User: What is the target, and where does the binder sit?

Model: The target is a Mycobacteriales protein, or possibly one domain of it, from the polyketide cyclase / dehydrase and lipid transport family. Its site is a largely hydrophobic surface formed by strands, a helical stretch and nearby loops. All structures and binding outcomes described here are computed rather than measured.

User: The target sequence is: MTTMSRSIVVRRPVRQVARVLGDPSVVMAVIGDHGRAARVEAAGDGAEQWEVFLVLGTMYMGGRVRIDEAGDGALAWHAVSGFQHDARFEAAAHGDDATITVHFQFRIDGLLTGRLAARLVRGYIGRYAESVLESLRHHIEYGETGRQ

The starting design, a 93-residue minibinder, is: SDQEELNALQLAFFDADTKKEKIKYQKKVFNQLIKMAKKEGNKKFVKATYKVMKLIKNKKYKKYAKYLDKLGLDPDAVGLVMIAIVMMLVLAQ

Modelled complex:
């Protein structure tokens, strides 16, 4: 089990950032700029699901996720198929501004992947998380979401 | 384009409903990588991809993992390493 977190400061009040994070569509749109994200119609239980694919170099990585939490300054999901992972974005006050922190939890050691190869995958996932946070910051500070 | 076909095959791998179908698309992804590498004259990459495919087919997973570690030292092979690892992680669930 591998865990990883990254943070970024967003120059907007925490209440504004929290409102954006509580809407899966905004975060998923940012991910879609770096890969693919599409809402899946919930069947049966009403749970919100998305197909989420991250692009790491020439590689697509992802699958279907189920939203566990969306509100109160947090967005969380877990994989239901494809690449198995959990993700959580959360906003916290940072003076008059905010931080967004993303936590990823995933397993690379399900097969004999090699220690160096697994470290490379972890490194690419970390760079991707930083990219998503930077795009999310830009979207909140200067994008369509800021004009509410 | 060859890049668009690679993208489509990877998405088909993830979208496949069964392990049997996923394995089918895994093979197609590797064959597409070989096709693209041949067009670029990258014989080293072609050879590496065939070796990865052979180790997987023969279920030599310990040798496969050691070979991926060796490939990971070569910046030109990182794409192959990443694609191979992710497909195998998905198949292992």
């Amino acid at each position: 089990m591998t865990t990883m977190s990254r943070s970024i400061v967003v120059r907007r009040p925490v209440r504004q950032v929290a409102r954006v994070l509580g809407d899966p569509s905004v975060v998923m749109a940012v991910i879609g700029d770096h890969g693919r994200a599409a809402r899946v119609e919930a069947a049966g239980d009403g749970a919100e699901q998305w197909e989420v694919f991250l692009v790491l170099g020439t590689m697509y990585m992802g699958g279907r996720v189920r939203i566990d939490e969306a509100g109160d300054g947090a967005l969380a999901w877990h994989a239901v198929s494809g690449f198995q992972h959990d993700a959580r974005f959360e906003a916290a006050a940072h003076g008059d501004d905010a931080t967004i922190t993303v936590h990823f939890q995933f397993r690379i050691d399900g097969l004999l992947t090699g220690r160096l190869a697994a470290r490379l995958v972890r490194g690419y996932i970390g760079r991707y998380a930083e990219s998503v946070l930077e795009s999310l910051r830009h979207h909140i500070e200067y994008g369509e979401t800021g004009r509410q | 384009s060859d890049q668009e076909e690679l993208n489509a095959l990877q998405l088909a791998f993830f979208d496949a409903d069964t392990k049997k179908e996923k394995i089918k698309y895994q093979k197609k992804v590797f064959n597409q990588l070989i096709k693209m590498a041949k067009k670029e004259g990258n014989k080293k990459f072609v050879k590496a991809t065939y070796k990865v495919m052979k180790l997987i087919k023969n279920k030599k997973y310990k040798k496969y993992a050691k070979y991926l570690d060796k490939l990971g030292l070569d910046p030109d092979a990182v794409g192959l390493v990443m694609i191979a690892i992710v497909m195998m992680l998905v198949l292992a669930q």

What does L to T at position 89 do in the first round?

Model: Predicted binding is much stronger, and the substitution is carried forward. On binder helix 5, L89 rests against target I108, whereas T89 meets target F83. Binder L11, Y64 and I85 also gain contacts, so the smaller side chain may let the whole binder settle more closely.

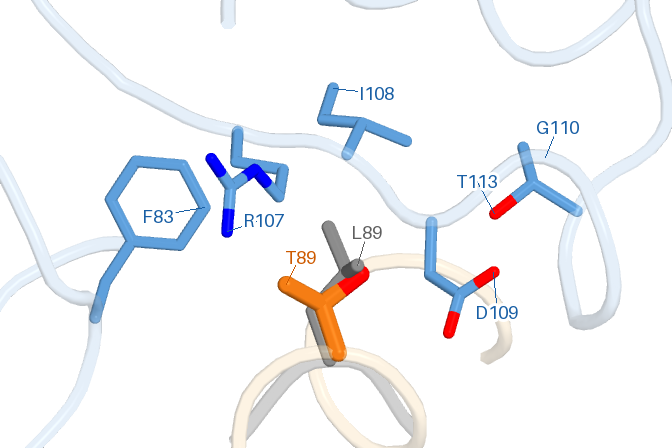
L to T at position 89, with the old side chain in gray, the new one in orange and target residues, including F83 and I108, in blue. Only one of the repeated predictions is pictured each time, with dashes for its possible hydrogen bonds; the discussion ignores those that don't recur across predictions.

User: What about L to N at position 68 with T to D at position 89?

Model: The pair is expected to reduce affinity relative to the best design so far. On binder helix 4, N68 trades packing against target T113 for a hydrogen bond to its backbone. Binder D89 finds no lasting partner, and the binder shifts. A charge may be unwelcome beside hydrophobic target F83, though either substitution could be responsible.

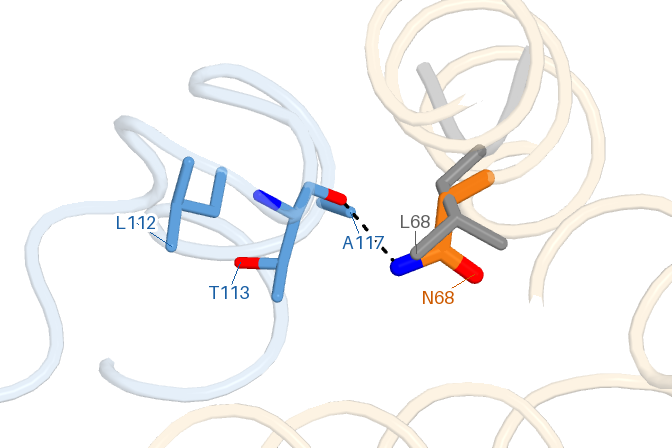
L to N at position 68, near target L112, T113 and A117.

User: And Q to I at position 10 with L to W at position 11?

Model: Together they are predicted to impair binding severely. On binder helix 1, Q10 hydrogen-bonds to the backbone of target T58 and Y60, while L11 lies against target R36, F53 and Y60. The variant cannot be placed reliably on the target, so lost hydrogen bonds and excess bulk are only possible causes.

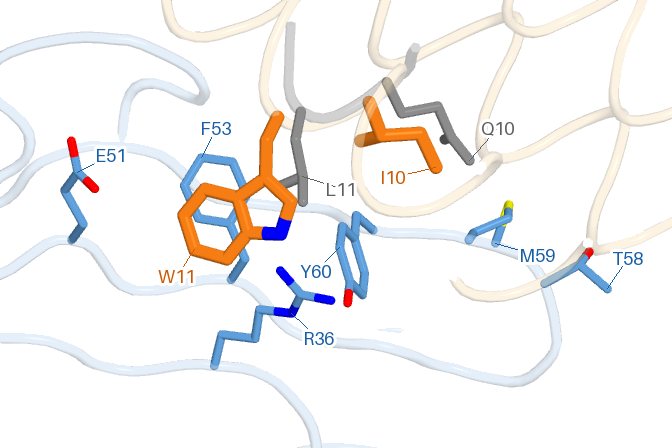
Q to I at position 10 and L to W at position 11, near target F53, T58 and Y60.

User: How does A to G at position 65 fare with V to M at position 90?

Model: Predicted binding is far weaker. Binder V90 fits against target G82 and F83, but M90 only grazes F83. On binder helix 4, position 65 makes marginal contact either way. Methionine may fit poorly and glycine may loosen the helix, but this round cannot separate the two.

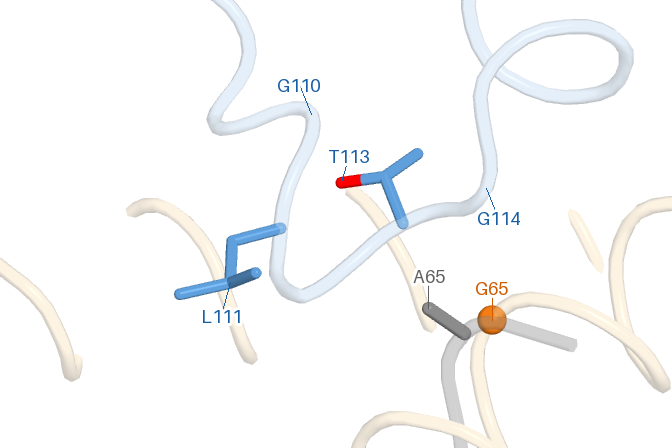
A to G at position 65, near target G110, L111, T113 and G114.

User: What does A to N at position 65 do alone?

Model: It is expected to reduce affinity. Where binder A65 only brushes the target, N65 hydrogen-bonds to the backbone of target L111 and T113 and lies against L112 and T113. These added contacts do not explain the result; perhaps they fail to repay the cost of stripping water from the amide.

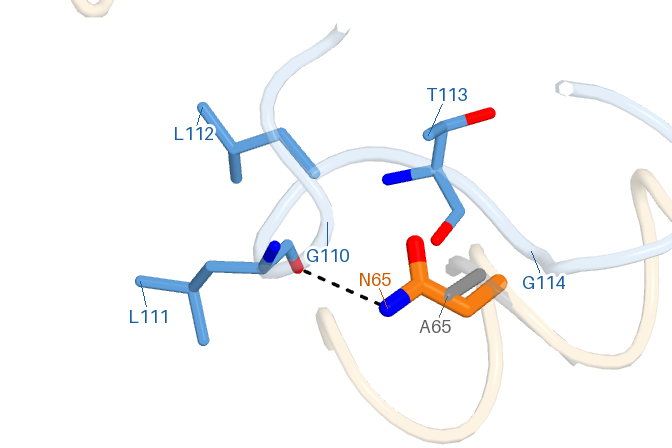
A to N at position 65, beside target L111, L112 and T113.

User: What happens with I to F at position 83?

Model: This is predicted to impair binding greatly. Both side chains reach from binder helix 5 to target M59. Despite some gains elsewhere, binder L11 loses target R36, and binder F14 loses target Y60 and G62. The ring may therefore disturb how helix 1 sits on the strands.

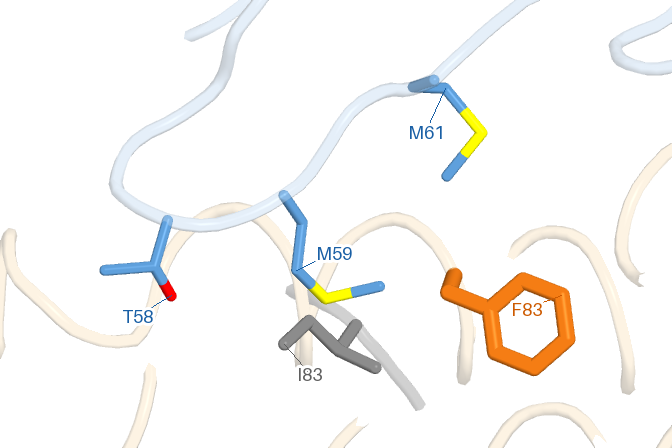
I to F at position 83, near target T58, M59 and M61.

User: And I to L at position 83 with T to S at position 89?

Model: A large reduction in affinity is expected. Binder L83 loses the steady contact with target M59, and binder S89 leaves target F83 to skim R107, I108 and D109. Helix 1 loses contacts too. Taken with the previous round, this suggests that isoleucine's shape matters at position 83, although leucine is not tested alone.

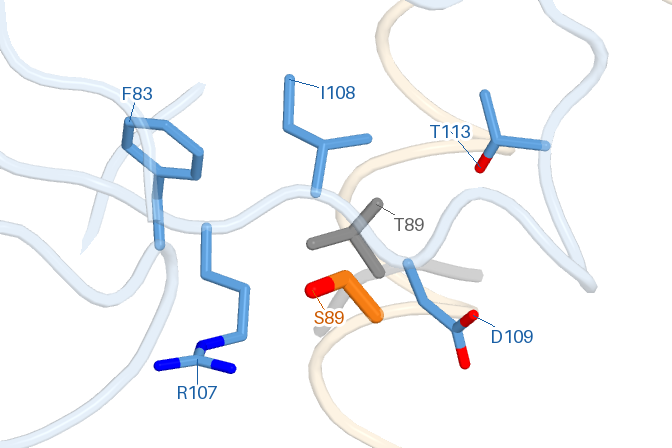
T to S at position 89, near target F83, R107, I108 and D109.

User: What about L to I at position 73 with V to R at position 86?

Model: Predicted binding is much weaker. On binder helix 4, I73 fails to keep leucine's contact with target L116. On helix 5, R86 still meets target M59 and M61, but brings a long, charged side chain to a hydrophobic patch. Either could contribute, and helix 1 again loses contacts.

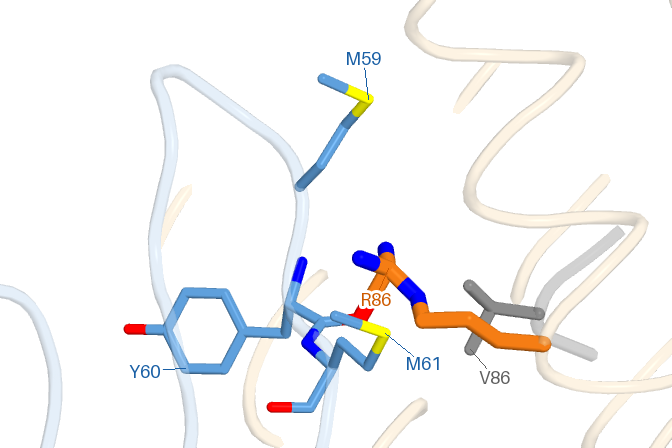
V to R at position 86, near target M59, Y60 and M61.

User: How does D to L at position 15 do with T to S at position 89?

Model: Predicted binding is essentially unchanged, so neither is kept. Binder D15 sits near the like-charged target E51, whereas L15 lies against E51 and F53. Binder S89 exchanges contact with target F83 for a hydrogen bond to the backbone of target R107. The effects may both be small, or they may cancel.

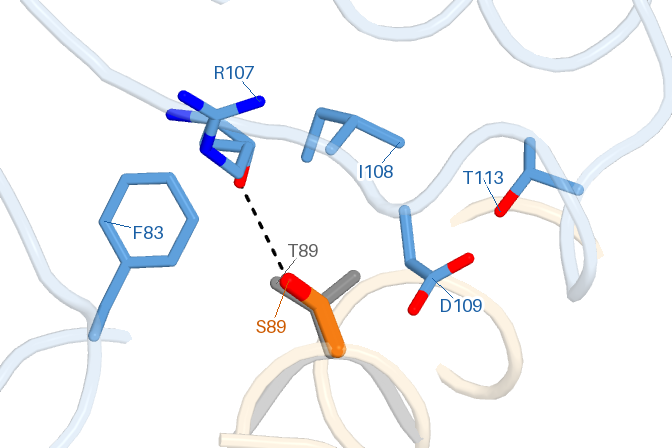
T to S at position 89, with target F83, R107 and I108.

User: What does Q to A at position 93 do?

Model: It is predicted to impair binding. At the binder's tail, Q93 rests against target Q84 and hydrogen-bonds to its backbone. Alanine hardly reaches that residue and has no side-chain amide, which probably leaves the tail less well anchored.

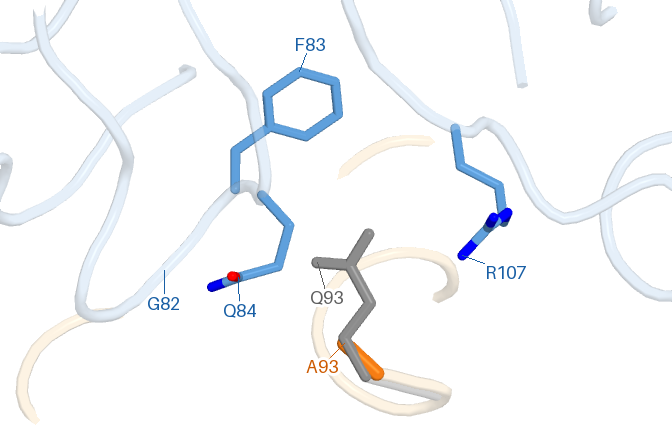
Q to A at position 93, near target G82, F83 and Q84.

User: And A to L at position 65 with L to F at position 73?

Model: These are expected to reduce affinity sharply. Beforehand, binder A65 lies at the edge of target G110, L111, T113 and G114, and binder L73 meets target L116. No trustworthy bound arrangement emerges afterward, so crowding by the larger side chains remains a guess.

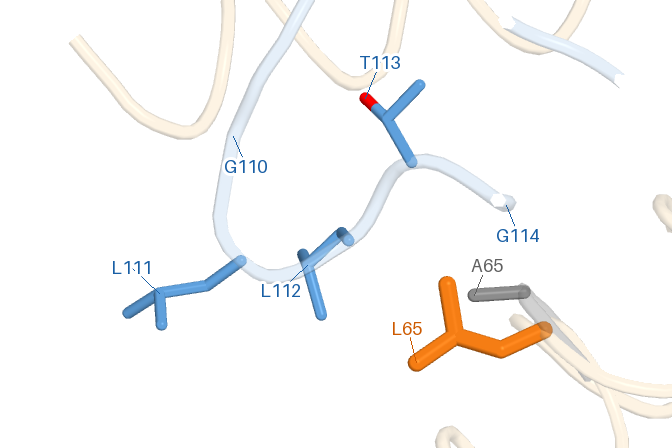
A to L at position 65, beside target G110 through G114.

User: What about Y to R at position 61?

Model: Predicted binding becomes far weaker. On binder helix 4, Y61 leans on target L112, while R61 has no stable partner. Helix 1 also loses contact with target R36 and G62. An aromatic ring probably suits the leucine better than a flexible, charged side chain does.

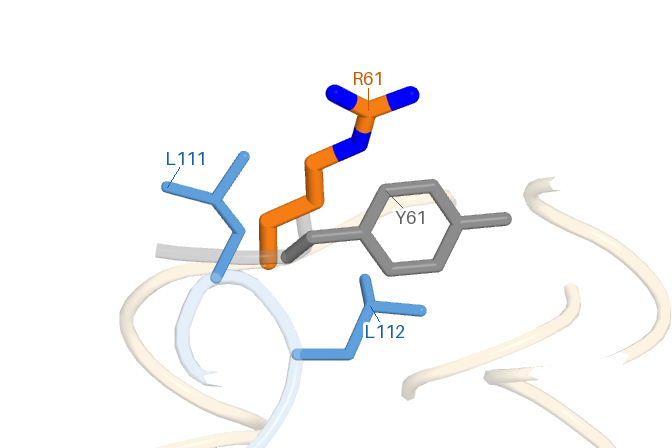
Y to R at position 61, near target L111 and L112.

User: How does L to K at position 11 fare with M to L at position 82?

Model: The pair is expected to enhance affinity, and both join T89 in the best design so far. Binder K11 gives up target R36 but forms a salt bridge with E51 while still lying against F53 and Y60, as lysine's charged tip and hydrocarbon stem allow. On binder helix 5, L82 keeps target M59 and Y124 and exchanges L56 for V121. Either substitution may supply the gain.

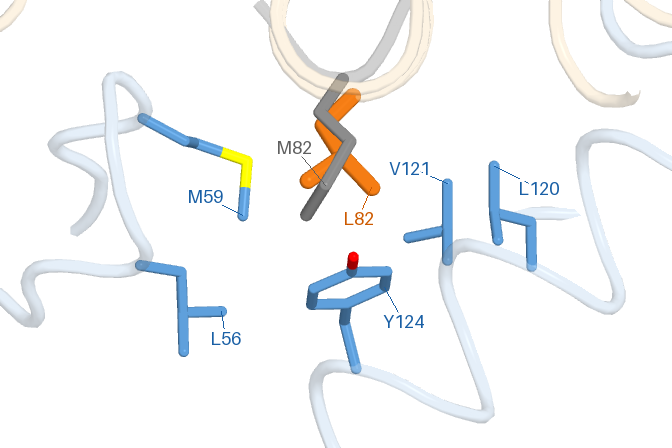
M to L at position 82, near target L56, M59, V121 and Y124.

User: What happens with Q to M at position 10 and K to I at position 11?

Model: Predicted binding is much weaker than for the best design so far. Binder M10 still touches target M59 and Y60 but loses the hydrogen bonds to the target backbone. Binder I11 meets target R36, F53 and Y60 but cannot form the salt bridge. Packing alone apparently does not replace these polar links.

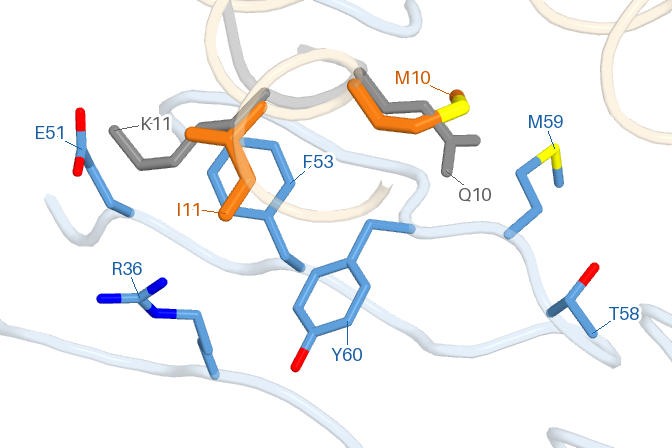
Q to M at position 10 and K to I at position 11, near target E51, F53, T58 and Y60.

User: And G to A at position 72 with I to A at position 85?

Model: They are predicted to improve binding, and both are kept. On binder helix 4, G72 scarcely reaches target L120, whereas A72 sits against target L116. On helix 5, A85 keeps target T113 but gives up I108, A117 and V121. Binder L68 and D69 gain contacts as Y61 and A65 lose theirs. Alanine may steady helix 4 at position 72 and make room for repacking at position 85, but neither effect is isolated.

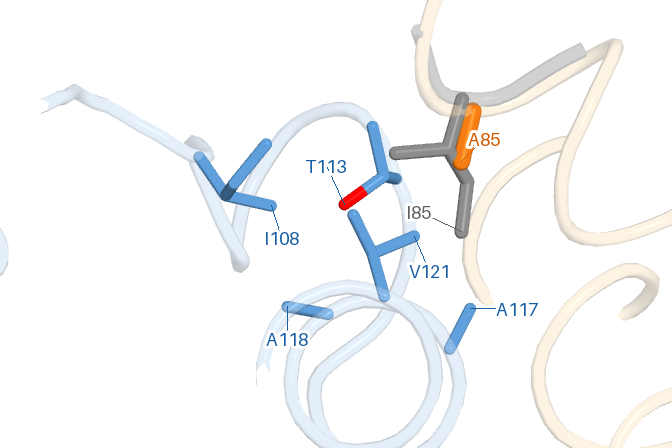
I to A at position 85, near target I108, T113, A117 and V121.

User: Which design is best overall?

Model: It carries K11, A72, L82, A85 and T89. Its predicted binding is much stronger than the starting design's, and its interface is modelled with confidence. Its sequence is: SDQEELNALQKAFFDADTKKEKIKYQKKVFNQLIKMAKKEGNKKFVKATYKVMKLIKNKKYKKYAKYLDKLALDPDAVGLVLIAAVMMTVLAQ

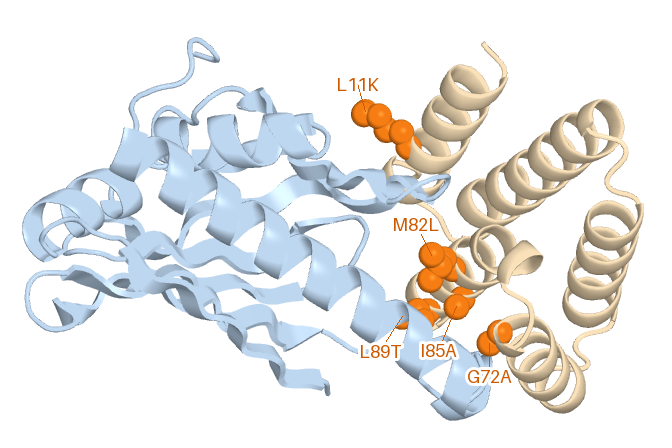
The whole final complex, with the target in pale blue, the binder in pale orange and the side chains that differ from the start as orange spheres.

User: What does this target want from a binder?

Model: Along the target's strands, the predictions favor polar anchors beside hydrophobic packing. Binder Q10 offers an amide to the backbone of target T58 and Y60, binder K11 pairs with target E51, and binder F14 covers target F53 and F83.

On binder helix 5, they favor aliphatic L82, I83 and V86 around target M59, with compact residues at positions 85, 89 and 90. Threonine in place of leucine at position 89 is the clearest single gain. Just beyond, binder Q93 hydrogen-bonds to the backbone of target G82 and Q84.

On helix 4, binder L68, A72 and L73 provide nonpolar contact with target T113, L116 and A117, while binder D69 bonds to the target backbone from R115 to A117. The predictions also prefer alanine at position 65 and tyrosine over arginine at position 61, although that tyrosine's contact is absent from the final design.

They disfavor removing the polar anchors, reshaping I83 or enlarging A65. Charges at binder positions 86 and 89 also look best avoided, though that evidence comes only from paired substitutions.